# Reading a nanobody interface with 8-oxo-dGTP diphosphatase

A phenylalanine next to a proline offers its aromatic ring from a loop of the target, 8-oxo-dGTP diphosphatase. The binder is a nanobody of 118 residues. None of its variants has been made or assayed, so all structures and binding outcomes here are computed.

Target sequence: MKKYNIIVVFDKTEKRILMCKRAKNPFKGKFNFVGGKVEQGETEDAAAYRELYEETGISKEDIILTRLMDFKYYTNDLELEVYSGKLNKDVTLVEEINKLSWIDRTENFCDMERFAGKSNIEHILQIVESYKEVTLK

Starting nanobody: EVQLVESGGGLVQPGGSLTLSCAASGFSISDYIMAWYRQAPGKKRELVAGVDSGGITEYMDSVKGRFTISRDNAKNSVYLQMNSLRAEDTAVYYCAAIFELIEDLEYWGQGTLVTVSS

Predicted complex (target, then binder):
Amino acid sequence: MKKYNIIVVFDKTEKRILMCKRAKNPFKGKFNFVGGKVEQGETEDAAAYRELYEETGISKEDIILTRLMDFKYYTNDLELEVYSGKLNKDVTLVEEINKLSWIDRTENFCDMERFAGKSNIEHILQIVESYKEVTLK
Amino acid sequence: EVQLVESGGGLVQPGGSLTLSCAASGFSISDYIMAWYRQAPGKKRELVAGVDSGGITEYMDSVKGRFTISRDNAKNSVYLQMNSLRAEDTAVYYCAAIFELIEDLEYWGQGTLVTVSS
């Protein structure tokens, strides 16, 4: 089973979510979460911190990531591991390939012209909200 | 096992039409961007058309008005209707699936050859 992660990052105020813009066609410019592949020989937690640092410059001193849930797509032989956390300080972002934006959490994340994943981003955010006392401390 | 299998390629006269099909197996296309790419000899692979999971489409400029991408999630398939074909449309055409939540996760077919020649 291939393992990938997504990382839901809130700013210090919890009012905004860090998202990246797709750099490639088709559908260049759609917003998505930060994330990537869990490499062979790497723990899932280490992969989450590595992907976050590589894509954004946010280090483990800036945030505590909590593994919230896993989605298993058995027809795809795929596991999607969801992490969330809140910045403990303001940070200067360092973009890798994709442009980064802070997106107000009240946006319509089901807007298919702006956001990837149909309703999946909204569903993930609803679950994060349900567990925020554990995931955003 | 995940597979994308293209079909419908062949030899056609300029001004003719072809329909390419891409059948997916081992996964559901419903959460994927589906796309057609092409690669002509000596050229880089280039996007031809894409359709996201909500049905929004995108086309390269040179094929707008001539090509139509469509998806049928119930048949787990995507299609490319190619009309008014030109010699410069000659290429190997590849079907691709890109998972919308993870852009690094993509699957590719082996390709089908389209030749437009007199």

Numbering runs sequentially along each chain and follows no antibody scheme. At the start, binder I33, D52, I56 and E58 surround that phenylalanine, target F27, while the CDR3 loop reaches strand residues including target Y4, R22 and N32. Each round mutates the template, meaning the best design so far, and is compared with it.

## Round 1: D104E

What does lengthening an acidic CDR3 side chain do?

Result: D104E is expected to enhance affinity. Aspartate only grazes target Y4 and G36, whereas glutamate packs against Y4, probably thanks to its extra methylene. Binder F99 also gains contact with Y4, although binder L105 leaves target Y4 and L78. The mutation enters the template.

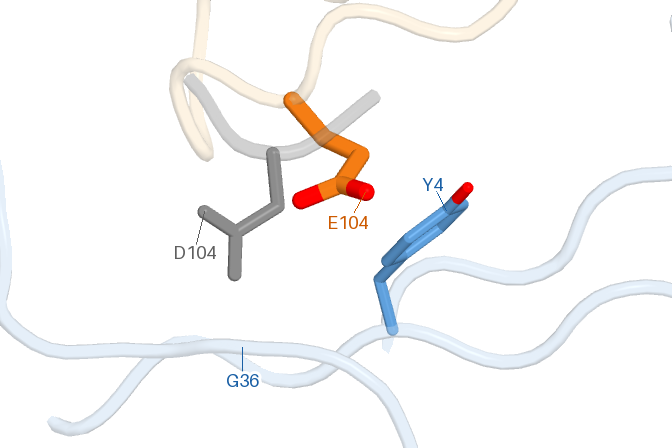
D104E beside target Y4 and G36, with the old side chain gray, the new one orange and target residues blue. Each close-up shows one of several predicted models, with close polar atoms joined by dashes; the text follows the consensus of the predictions, so the two can differ.

## Round 2: S28T/I56L

How does an extra methyl in CDR1 combine with different branching in CDR2?

Result: Predicted binding is about the same with S28T/I56L. Threonine keeps serine's backbone hydrogen bond to target N76 and adds another bond to it, but loses the packing against target T75. Leucine retains target F27 while giving up M112. These changes may offset one another, and the template stays.

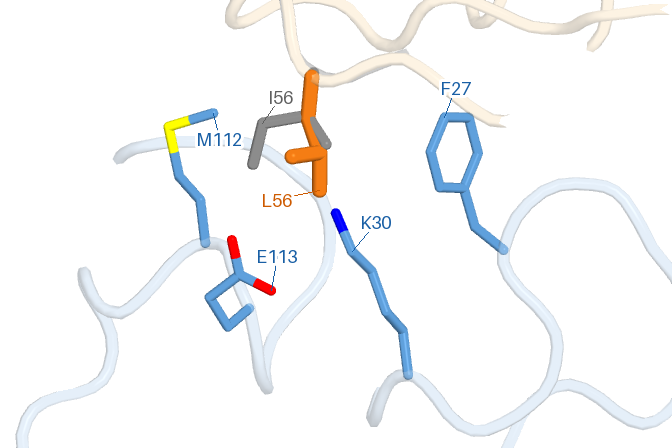
I56L with target F27, K30, M112 and E113.

## Round 3: I56L

What happens when the CDR2 leucine comes alone?

Result: I56L is expected to leave affinity essentially unchanged. Here leucine touches target F27 and M112, as isoleucine does, and also reaches E113, while binder S28 loses target T75. Either hydrophobic side chain seems to suit this surface. The template keeps isoleucine.

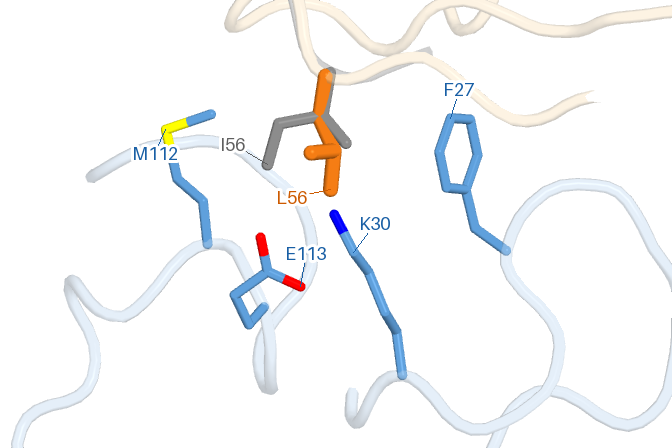
I56L alone, near target F27, K30, M112 and E113.

## Round 4: E58I

How does isoleucine compare with glutamate beside the target's proline and phenylalanine?

Result: E58I is predicted to diminish binding. Both CDR2 side chains lie against target P26 and F27, but only glutamate can hydrogen-bond to the backbone of F27. That loss is a plausible cause, along with hydrogen bonds lost elsewhere to target N76 and N120. Glutamate stays.

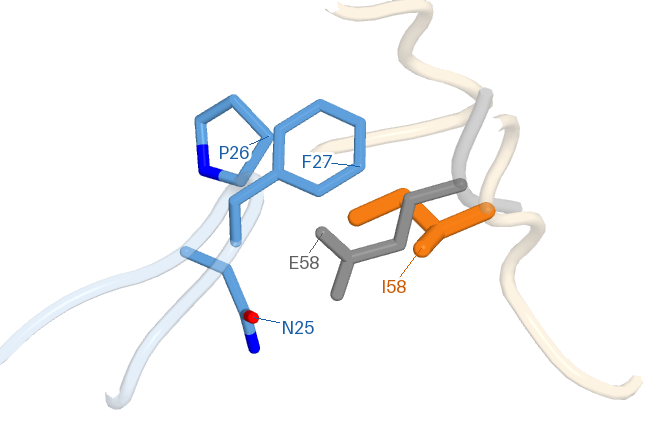
E58I next to target N25, P26 and F27.

## Round 5: S28T/S30I

What follows from enlarging two CDR1 serines?

Result: S28T/S30I is expected to bind about as well as the template. In this variant T28 merely brushes target T75, without serine's packing there or its backbone bond to target N76. Position 30 hardly reaches target K118 with either side chain. These contacts appear peripheral, and neither mutation is kept.

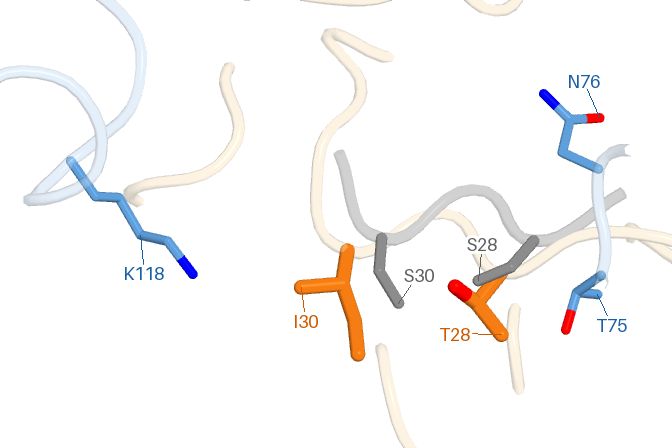
S28T/S30I with target T75, N76 and K118.

## Round 6: G50M

What is the effect of giving a CDR2 glycine a long, flexible side chain?

Result: Predicted binding is much weaker with G50M. Glycine makes only glancing contact with target P26 and F27. Methionine presses against P26, but the nanobody shifts and binder D52 loses its packing on target F27. Glycine probably leaves room for the target loop to sit close, and it is retained.

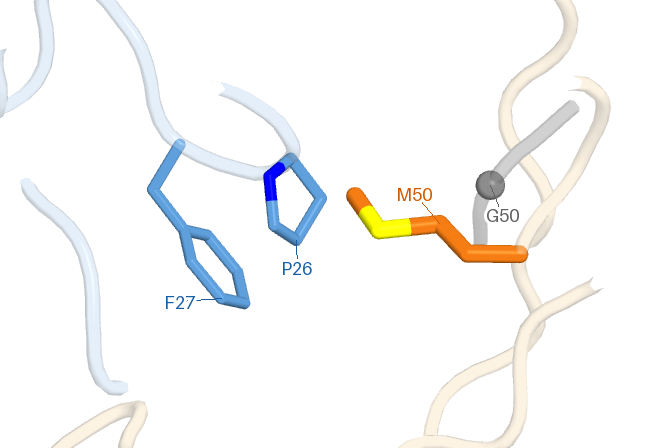
G50M beside target P26 and F27.

## Round 7: E100L

How does the design respond when this CDR3 glutamate becomes hydrophobic?

Result: E100L is expected to reduce affinity sharply. Leucine preserves the backbone bond to target N32 and the packing against A116 and G117, but cannot make glutamate's hydrogen bond to the G117 backbone. The salt bridge from binder E106 to target K2 also disappears. E100 may help position the whole loop, and it remains.

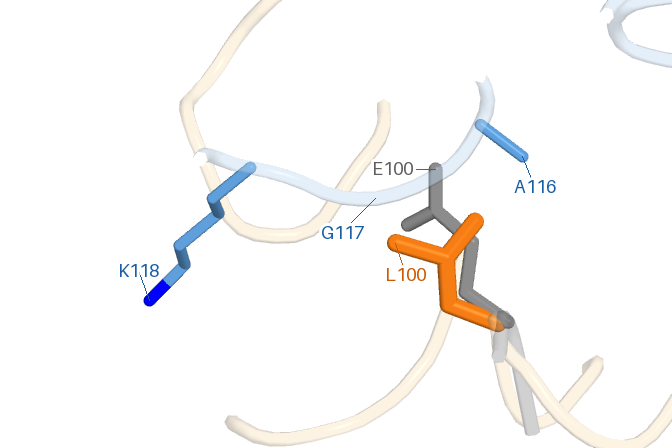
E100L near target A116, G117 and K118.

## Round 8: D52S/I56L

What if leucine at 56 is paired with the removal of a CDR2 charge?

Result: D52S/I56L is predicted to boost binding. Serine stays against target F27 but forfeits aspartate's salt bridge to target K30, while leucine adds target E113 to its F27 and M112 contacts. Since I56L alone changes little, D52S seems to contribute, by itself or together with leucine. Perhaps a small neutral residue is easier to bury beside an aromatic ring. Both mutations join the template.

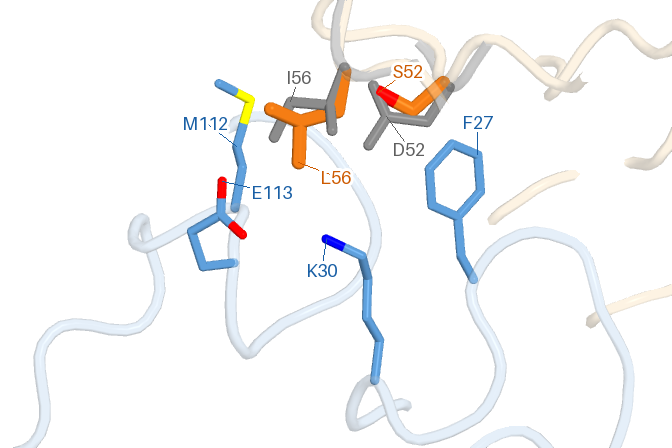
D52S/I56L with target F27, K30, M112 and E113.

## Round 9: S28T/L56S

How does serine at 56 fare alongside threonine at 28?

Result: S28T/L56S is expected to be a weaker binder. Serine scarcely reaches target F27, M112 and E113, all of which leucine packs against. Threonine adds a hydrogen bond to target N76. Because earlier S28T variants change little, the lost CDR2 packing is the likelier cause, though it is not isolated. The template is unchanged.

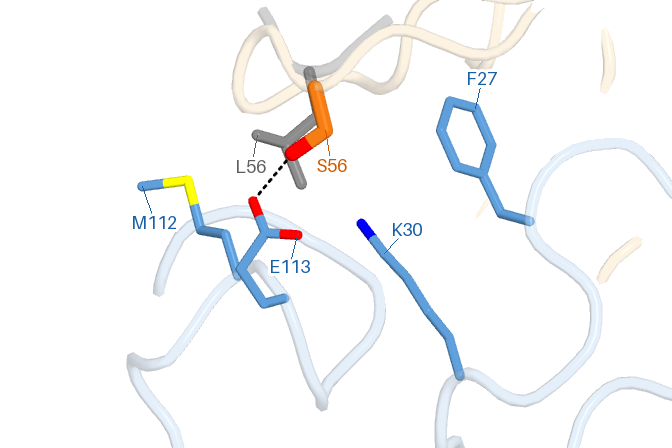
L56S near target F27, K30, M112 and E113.

## Round 10: E106D

What does shortening an acidic side chain late in CDR3 do?

Result: Predicted binding holds steady with E106D. Like glutamate, aspartate forms a salt bridge with target K2 and both packs against and hydrogen-bonds to target Y4. Either length apparently suffices, and the template keeps E106.

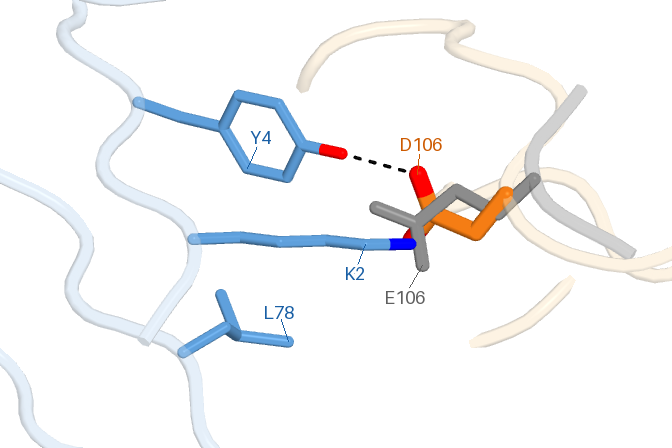
E106D with target K2, Y4 and L78.

## Round 11: G50L/G54V

What happens when two CDR2 glycines become branched and hydrophobic?

Result: G50L/G54V is predicted to diminish binding greatly. Where the glycines hardly meet the target, leucine contacts target P26 and valine target K118. The nanobody shifts, however, parting binder S52 from target F27 and binder L56 from target E113. The resemblance to G50M suggests crowding, though either mutation could contribute. Both are dropped.

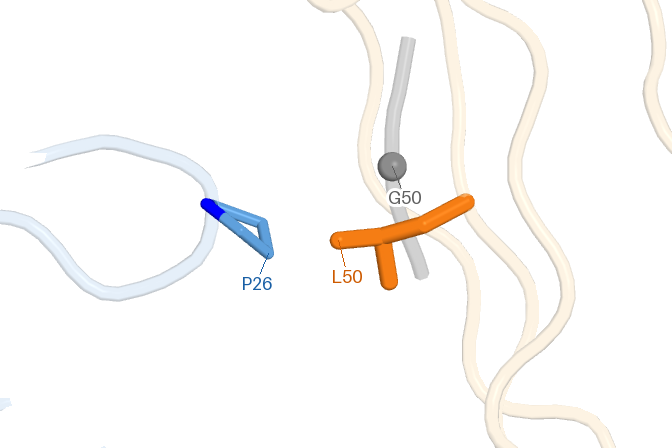
G50L beside target P26.

## Round 12: I33L/G50W

How does an aromatic residue at 50 combine with a CDR1 leucine?

Result: I33L/G50W is expected to be a far weaker binder. Leucine keeps isoleucine's contact with target F27, and both new residues rest against target P26. Yet binder S52 and L56 again lose target F27 and E113, respectively. Bulk at 50 plausibly disturbs its neighbours, although I33L is not tried separately. Neither is adopted.

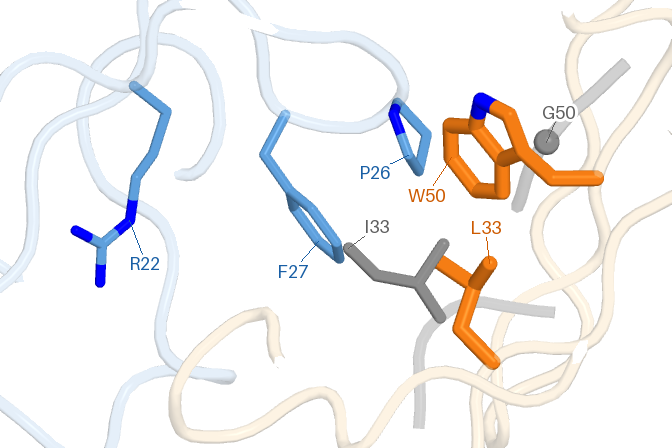
I33L/G50W with target R22, P26 and F27.

## Round 13: G54W/T57L

What comes of placing larger side chains farther along CDR2?

Result: With G54W/T57L, predicted binding is much weaker. Tryptophan packs against target M112 and K118, which glycine only skims, while position 57 stays at the fringe of target F27. Binder L56 loses target M112 and E113, so tryptophan may displace it, but the two mutations' effects cannot be separated. The template stands.

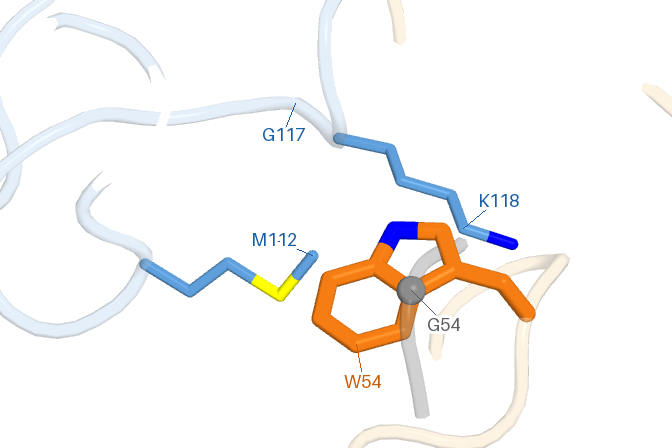
G54W near target M112, G117 and K118.

## Round 14: I33Y/S52L

What if two residues touching the target's phenylalanine both grow?

Result: I33Y/S52L is expected to reduce affinity severely. In the template, I33 and S52 both lie against target F27. The variant has no reliably modelled bound position, so its contacts cannot explain the outcome, and crowding around the ring is only a guess. The pair is set aside.

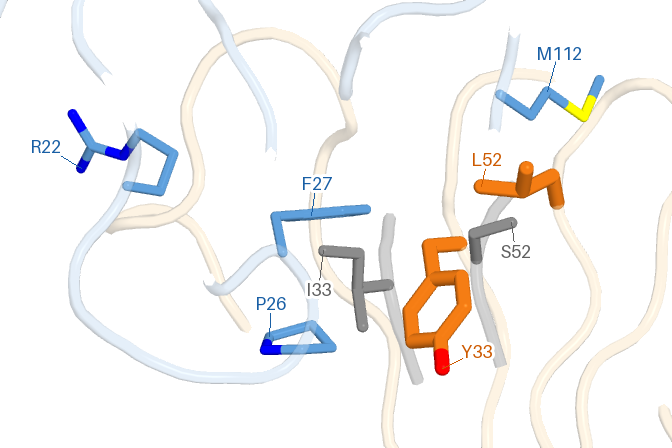
I33Y/S52L with target R22, P26, F27 and M112.

## Round 15: Y107F

What does removing a hydroxyl at the end of CDR3 do?

Result: Y107F leaves predicted binding about level. Tyrosine hydrogen-bonds to target K2, whereas phenylalanine makes only faint contact with it. That bond appears to add little, perhaps because water competes for it. The template retains tyrosine.

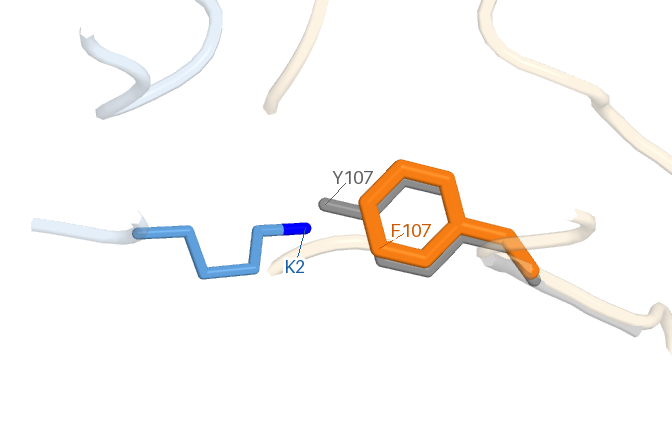
Y107F beside target K2.

## Round 16: S30D/M34L

How do an added charge and a hydrophobic swap in CDR1 affect the design?

Result: Predicted binding is stronger with S30D/M34L. Neither position contacts the target consistently, before or after. Elsewhere binder L105 regains target L78, while binder I98 loses target P26 and binder E106 loses its polar bonds to target K2 and Y4. The contacts do not explain the gain, and neither mutation can be singled out. Both are carried forward.

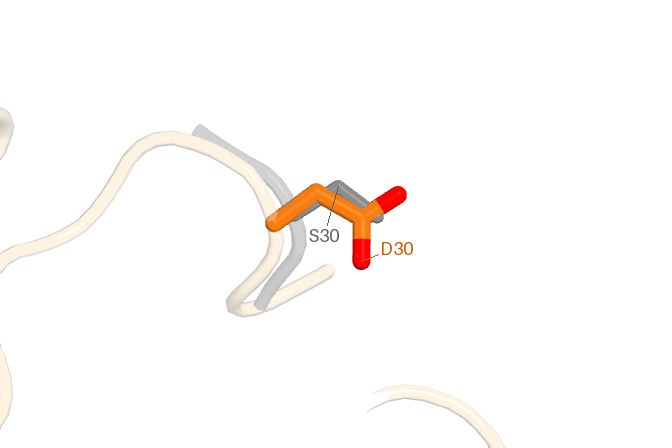
S30D, with no target residue close enough to be drawn.

## What the predictions favor

The best design overall is S30D/M34L/D52S/I56L/D104E, which is expected to be a far stronger binder than the starting nanobody.

Final sequence: EVQLVESGGGLVQPGGSLTLSCAASGFSIDDYILAWYRQAPGKKRELVAGVSSGGLTEYMDSVKGRFTISRDNAKNSVYLQMNSLRAEDTAVYYCAAIFELIEELEYWGQGTLVTVSS

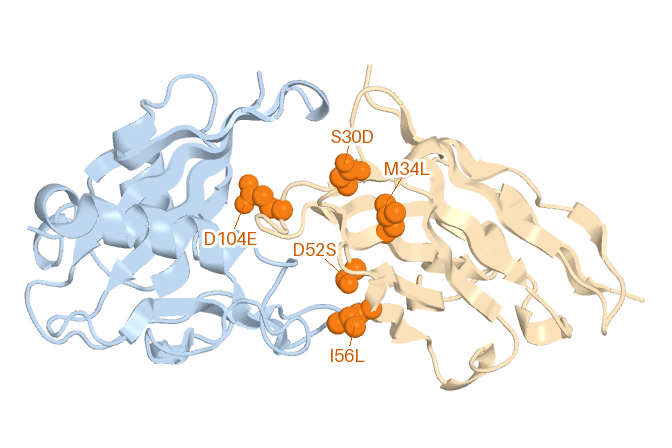
The whole final complex, with the target pale blue, the binder pale orange and side chains that differ from the start as orange spheres.

Two regions carry most of the modelled interface. Around target P26 and F27, the predictions favor a close fit from binder I33 and framework L47, glycine at 50, and a small neutral serine at 52 paired with leucine at 56. Glutamate at 58 supplies both packing and a bond to the target backbone.

In CDR3, they favor keeping hydrophobic F99, I102 and L105 against the patch formed by target Y4, I6, Y73, L78 and L80. Polar contacts border this patch: the backbone of binder E100 and L101 bonds to target N32, and binder E103 pairs with target R22. Glutamate is preferred at 100, where it bonds to the backbone of target G117, and at 104, where it reaches target Y4 and the K37 backbone.

Binder positions 28, 30, 106 and 107 appear tolerant of the substitutions tried. The predictions argue against bulk at 50, enlarging 54 and 57 or 33 and 52 together, shrinking 56 to serine, and replacing the glutamates at 58 and 100 with hydrophobic side chains.